Q: The target is the FCP1 homology domain of mitochondrial import inner membrane translocase subunit TIM50, from Yarrowia lipolytica.

Target sequence: PYQRPLTLVIALDDLLVHQEWSREHGWRVAKRPGVDYFLGYLGQYYEIVLFSSQYMANCEKLIMKLDPYHAWFSHVLTREHTTYEDGKLVKDLSLMNRDMGKIIIIDPDTGCTMKQPENSIPIEPWKGTPGDKELVKLIPFLEWL

Starting minibinder: EERRLFARIFHLAIRAYNMFRNGAGKEEFEALLEEYYSAAKEFIERFGGSPDVEEAINAYRAAIQLAKLMGIEDFPHSVEDLRRLQ

Predicted structure:
């Protein structure tokens, strides 16, 4: 009666955080409303895998700030783990050594999920708008599974 | 074959959520629910001893909860109908 946990593969940019450069403020990084609750709550039920299209060197400090105790992300995948198809970087879930019937990928960039659209929940990319509720809106569905 | 059918059920749950978020009409969503119920019923009937049966029922329950949020209250195939197949 033991059942393997579901895997939740999530993007970094414009899903959990938004980064912008300005001459006035330099690099600014904001966390999407609800991100800490989302990760902390769903981590009890899902294996959470962060999959960023950035190179590890470019995002590792941000990832460490987001998950400083290594408590939320079971694995971190980056551009080195993407494939290149039709001129696009693709997050090919078939390469993750997981049951395809137990993976959900949430990524605002539908181009990178083109190999398994049936596993994908597209979500509005977050551009720093306060009061955004898109992560929180996902929780009831993901909890019901 | 068991894993393939379960994957279809799981993918139907994701498709239901995406249709819900994209504002699908009630008739379109009910057609998905019919397909979903049929797949879940087949899985339970053929693989009732599978450790994935409870997850298949949970996935169907999630789709039914989405239907309720859309105002679909009278869909004829309930979660309990699946549990009775066990």
């Amino acid at each position: 009666p033991y059942q393997r946990p579901l895997t939740l593969v999530i993007a970094l940019d414009d899903l959990l955080v938004h980064q912008e450069w300005s001459r006035e403020h330099g690099w600014r990084v904001a966390k999407r409303p609800g991100v800490d609750y989302f990760l902390g709550y769903l981590g009890q039920y899902y294996e959470i895998v962060l999959f960023s299209s950035q190179y590890m060197a470019n995002c590792e400090k941000l990832i460490m700030k987001l998950d400083p105790y290594h408590a939320w992300f079971s694995h971190v995948l980056t551009r080195e783990h993407t494939t290149y198809e039709d001129g696009k970087l693709v997050k090919d879930l078939s390469l993750m050594n997981r049951d395809m019937g137990k993976i959900i990928i949430i990524d605002p960039d539908t181009g990178c999920t083109m190999k398994q659209p049936e596993n994908s929940i597209p979500i509005e990319p977050w551009k720093g708008t306060p009061g955004d509720k898109e992560l929180v809106k996902l929780i009831p569905f993901l909890e019901w599974l | 074959e068991e894993r393939r059918l379960f994957a279809r059920i799981f993918h139907l749950a994701i498709r239901a959520y995406n249709m819900f978020r994209n504002g699908a009409g009630k008739e379109e969503f009910e057609a998905l629910l019919e397909e979903y119920y049929s797949a879940a019923k087949e899985f339970i009937e053929r693989f009732g001893g599978s450790p994935d049966v409870e997850e298949a029922i949970n996935a169907y329950r999630a789709a039914i909860q989405l239907a309720k949020l859309m105002g679909i209250e009278d869909f004829p195939h309930s979660v309990e109908d699946l549990r009775r197949l066990q």

A: Every structure and outcome here comes from computational prediction, with nothing measured in a lab.

Q: What does F10->Y + E55->W do to the starting binder, our first reference?

A: Predicted binding is greatly reduced. Binder F10, in helix 1, rests against target L6 and G101 through I104. Tyrosine adds a hydrogen bond to the I103 backbone but loses L6. In helix 3, binder W55 also leaves target L6 and meets L145. A hydroxyl may be costly in this largely nonpolar site, though either substitution could be responsible.

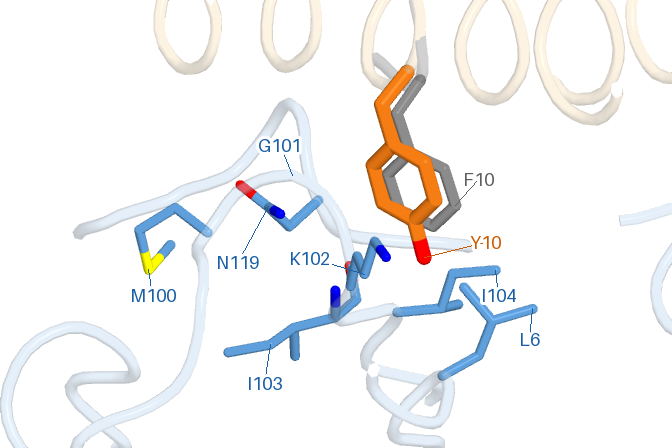
F10->Y beside target L6 and M100 through I104, with the old side chain gray, the new one orange and target residues blue. Each close-up shows one of several predicted models, with close polar atoms joined by dashes; the text goes by what most predictions agree on, which may be fewer bonds.

Q: What about Y17->I + N18->I in helix 1?

A: Predicted binding is essentially unchanged. Binder Y17 lies against target I121, L138 and F141, whereas isoleucine meets F141, W144 and L145. Binder position 18 trades a hydrogen bond to the target's S120 backbone for contact with P122. The new hydrophobic contacts may offset those lost.

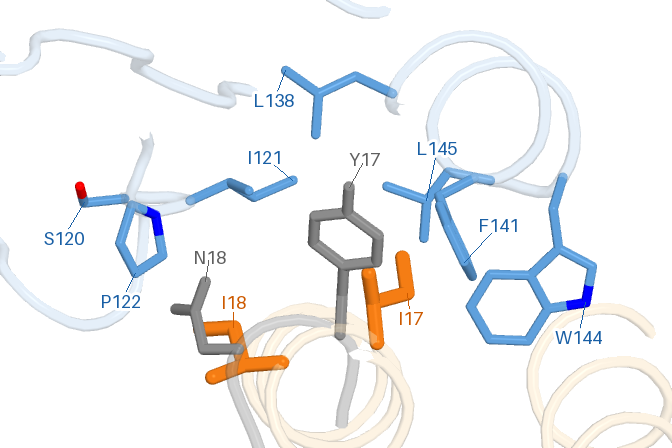
Y17->I + N18->I with target S120 through P122, L138, F141, W144 and L145.

Q: And A13->W?

A: It is predicted to destabilize the complex severely. Binder A13, in helix 1, only grazes target F141 and L145. Tryptophan reaches both, plus W144, but binder F10 loses target L6 and binder I14 loses target I104. The large ring probably displaces its neighbors from their sites.

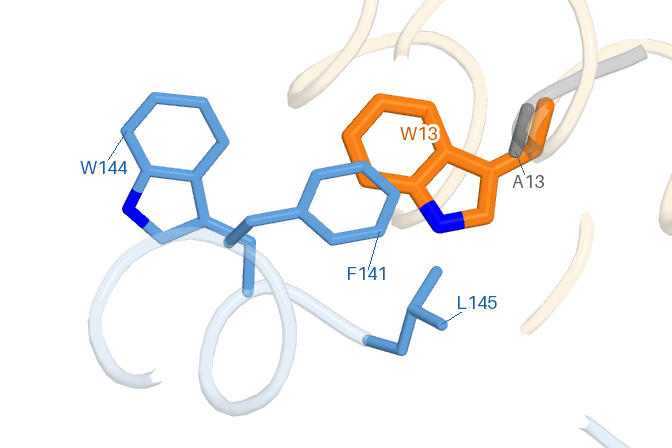
A13->W with target F141, W144 and L145.

Q: How does Y17->L fare?

A: It leaves predicted binding about the same. Leucine keeps target I121 and F141 while giving up L138, which binder R21 now touches. This hydrophobic patch apparently requires neither the ring nor its hydroxyl.

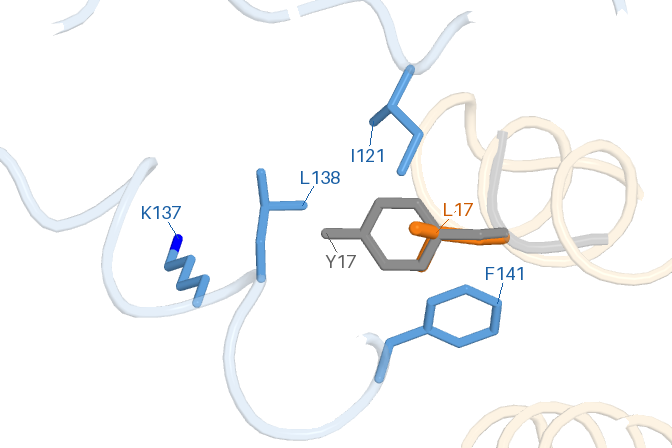
Y17->L with target I121, K137, L138 and F141.

Q: What happens with Y17->W + L66->F?

A: Predicted binding is reduced. Both larger residues keep their target partners: I121, L138 and F141 for W17, and F141 and W144 for F66 in helix 3. However, binder A62 loses target F141, and binder R21 loses its hydrogen bond to the target's P122 backbone. Crowding around F141 is a possible cause.

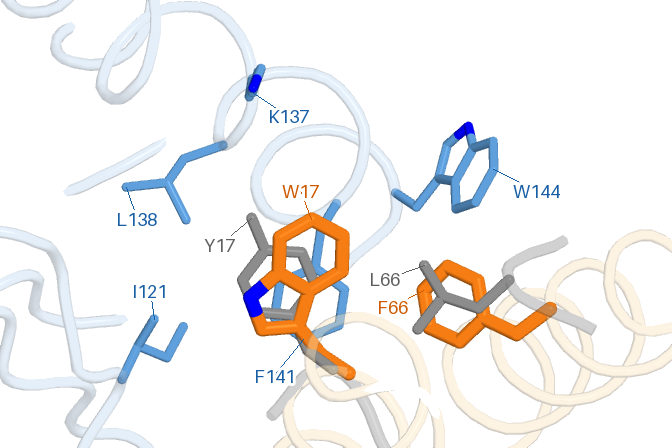
Y17->W + L66->F with target I121, L138, F141 and W144.

Q: And H11->Q + R21->F, both in helix 1?

A: This pair is predicted to destabilize the complex. Glutamine preserves histidine's contacts with target E118 and N119, including the hydrogen bond to N119. Phenylalanine cannot replace arginine's salt bridge to target E134 or its hydrogen bond to the P122 backbone, making R21->F the likelier cause.

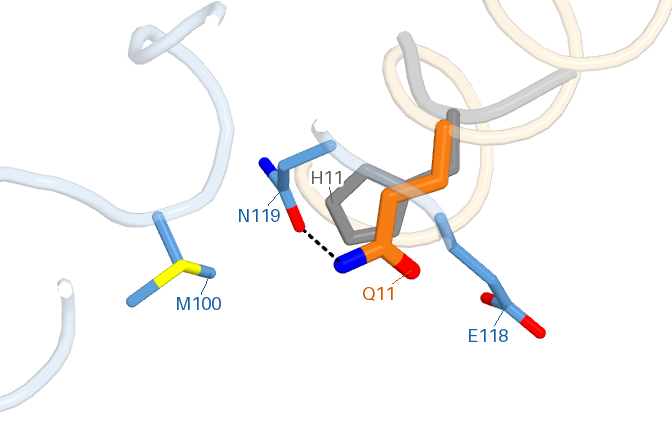
H11->Q with target M100, E118 and N119.

Q: What does Y17->W do alone?

A: Predicted binding is about unchanged. Tryptophan covers the same target residues as tyrosine, although binder R21 again loses its bond to target P122. The earlier double variant's decline therefore points to L66->F, alone or in combination with W17.

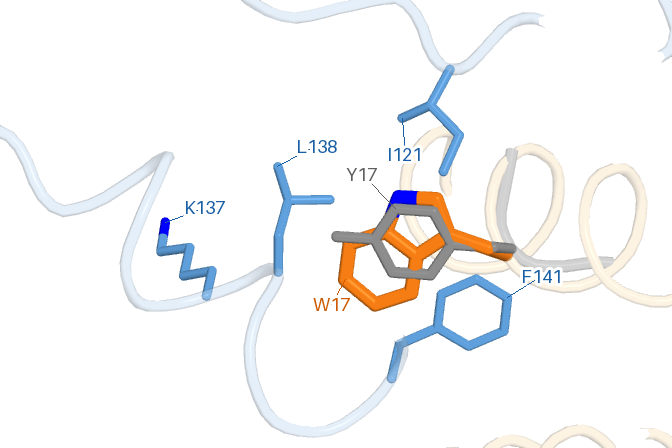
Y17->W with target I121, K137, L138 and F141.

Q: How about F6->L + H11->Q?

A: Predicted binding is improved, and this variant becomes the reference. In helix 1, binder F6 leans on target K102, which leucine only brushes, while Q11 keeps the hydrogen bond to target N119. Binder E55 gains a salt bridge with K102, and binder A7 and F10 reach target M100 and L145, respectively. Removing the ring may let the binder settle better, but neither substitution can be credited separately.

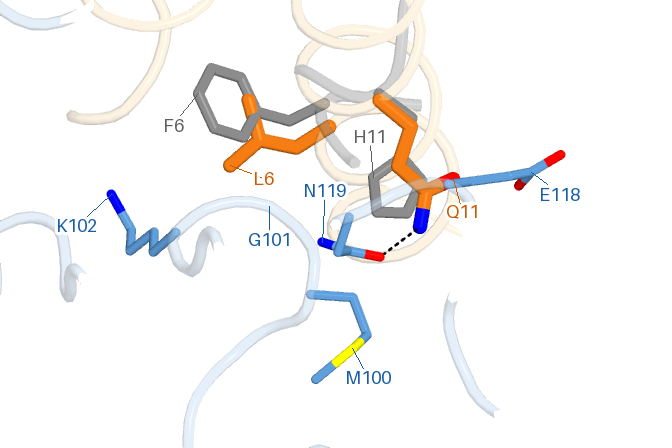
F6->L + H11->Q with target M100 through K102, E118 and N119.

Q: What follows from D52->W in helix 3?

A: Predicted binding is sharply reduced. Binder D52 forms a salt bridge with target K102. Tryptophan lies against target R4 and K102 but offers no negative charge, suggesting that charge pairing matters more here than added surface.

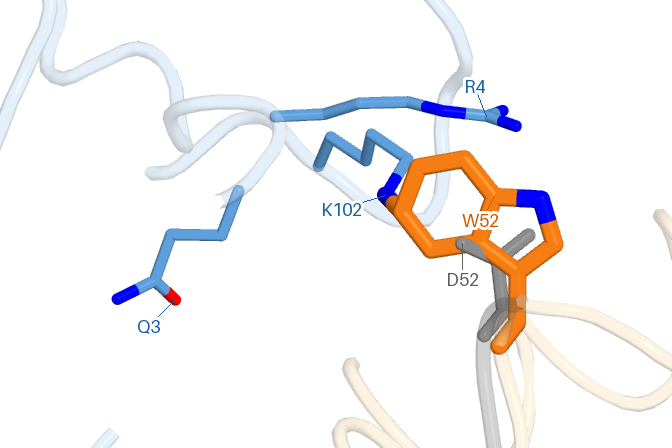
D52->W with target Q3, R4 and K102.

Q: And F10->E?

A: It is predicted to destabilize the complex greatly. In the reference, binder F10 contacts target L6, G101 through I104, and L145. The variant cannot be placed reliably on the target, so its contacts are unknown. Burying a charge in that site would plausibly be costly.

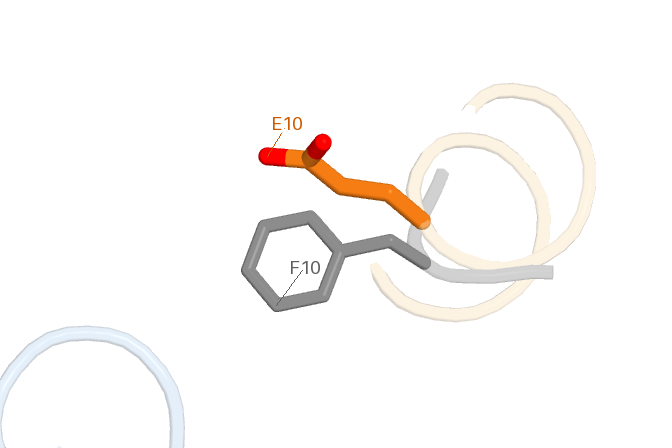
F10->E with the old binder overlaid on the new pose and no target residue near enough to draw.

Q: What about Q11->H + A24->K?

A: Here predicted binding is reduced. Histidine keeps target E118 and N119 and adds a hydrogen bond to the M100 backbone, but binder A7 and F10 lose their recently gained contacts. Binder position 24, in a loop, has no consistent target contact before or after. This hints that glutamine suits position 11 better than histidine, though an effect of the lysine cannot be excluded.

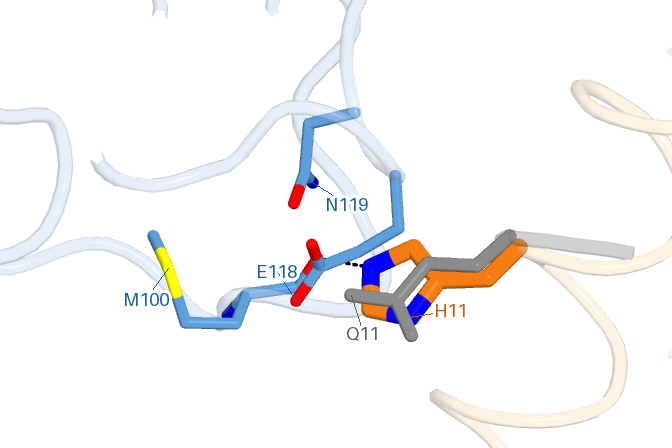
Q11->H with target M100, E118 and N119.

Q: How does A13->G + N58->L turn out?

A: Predicted binding is much reduced. Binder A13 rests on target F141 in the reference, and glycine nearly loses that contact. In helix 3, binder N58 skims target W144 and L145, while leucine skims only W144. The bridge from binder E55 to target K102 also disappears. Glycine may loosen helix 1 as well as remove a useful methyl group, but the two substitutions are not separated.

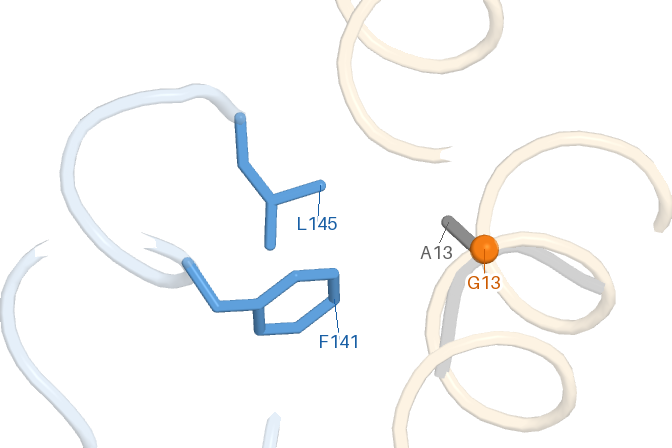
A13->G with target F141 and L145.

Q: And P51->E?

A: Predicted binding stays roughly level. Neither proline nor glutamate at this binder loop position touches the target consistently. Elsewhere, binder R8 gains a salt bridge with target E118 and binder R21 loses its bond to target P122, with no evident net effect.

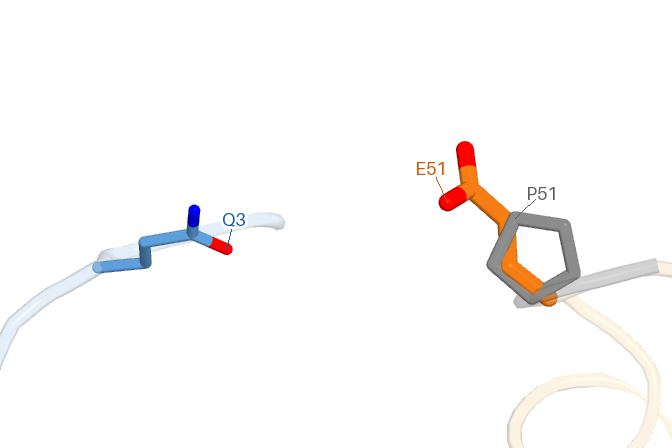
P51->E with target Q3.

Q: What does R3->K + E73->N do?

A: It is predicted to stabilize the complex slightly, and both substitutions join the reference. Lysine in helix 1 retains arginine's salt bridge to target D99 and also nestles against that residue. Binder loop position 73 has no lasting target contact in either form. A closer fit at D99 might explain the small gain, though that substitution is not isolated.

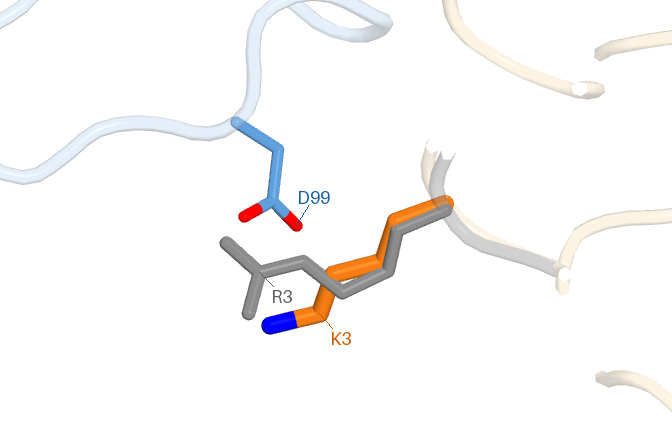
R3->K with target D99.

Q: What about F10->L?

A: Predicted binding is slightly improved, making this the reference. Leucine keeps target G101 through I104 but gives up target L6 and L145, and binder Q11 sits less snugly on target N119. These losses do not explain the gain. Set beside the tyrosine and glutamate variants, it suggests that nonpolar character matters more here than a ring.

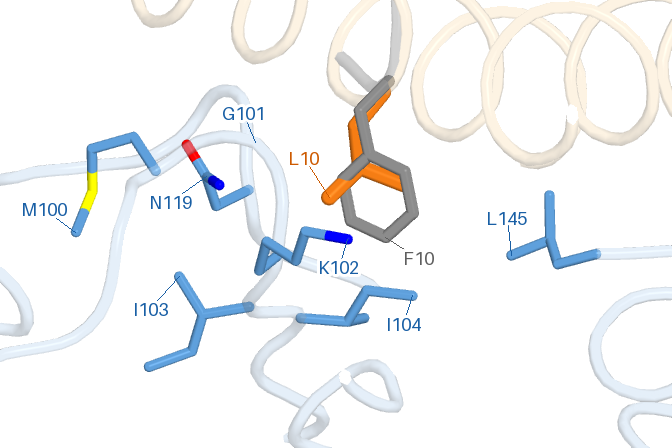
F10->L with target M100 through I104, N119 and L145.

Q: And Q11->R + E55->F?

A: Predicted binding is effectively unchanged, so neither is kept. Arginine adds a salt bridge with target E118 and still hydrogen bonds to N119. Phenylalanine exchanges the bridge to target K102 for contact with target L6 and L145, while other helix 3 contacts are lost. The gains and losses may cancel.

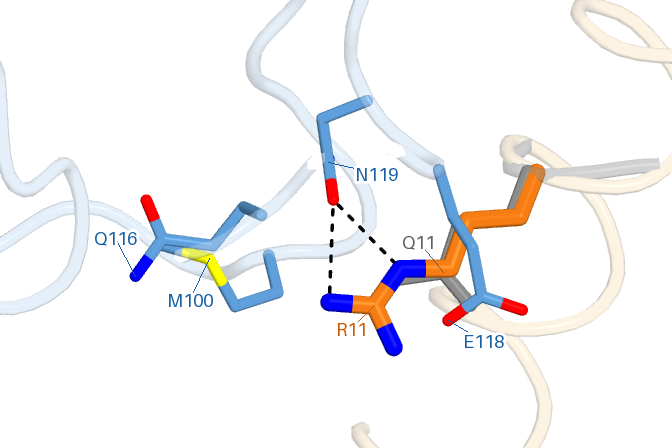
Q11->R with target M100, Q116, E118 and N119.

Q: Which design comes out best overall?

A: The one carrying R3->K + F6->L + F10->L + H11->Q + E73->N. Its predicted binding is greatly improved over the start, and its interface is modelled with confidence.

Its sequence: EEKRLLARILQLAIRAYNMFRNGAGKEEFEALLEEYYSAAKEFIERFGGSPDVEEAINAYRAAIQLAKLMGINDFPHSVEDLRRLQ

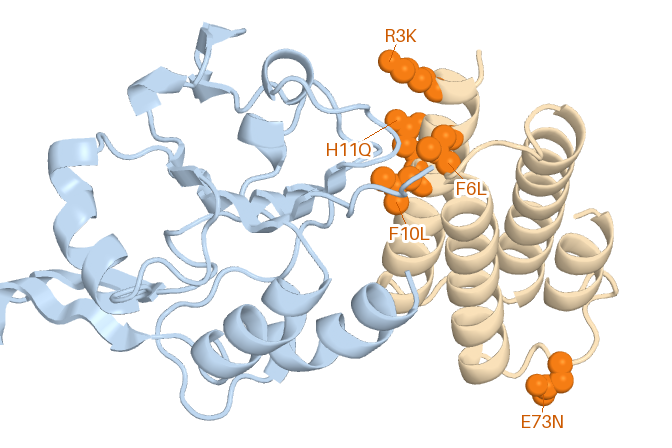
The whole final complex, with the target pale blue, the binder pale orange and side chains that differ from the start as orange spheres.

Q: What does this target want from a binder?

A: The predictions favor two helices presenting a hydrophobic center with polar edges. On helix 1, binder L10 and I14 cover the area around target I104, and a small A13 meets target F141. Binder position 17 also faces F141, accepting tyrosine, leucine or tryptophan. On helix 3, binder A62 and L66 cover target F141 and W144.

Around this center, the favored design pairs binder K3 with target D99, and the acidic binder D52 and E55 with target K102. Binder Q11 and N18 supply hydrogen bonds to target N119 and the S120 backbone.

The predictions most clearly disfavor glutamate at binder position 10 and tryptophan at 13 or 52. With less certainty, because the substitutions come in pairs, they also argue against tyrosine at 10, glycine at 13, and phenylalanine at 21 or 66.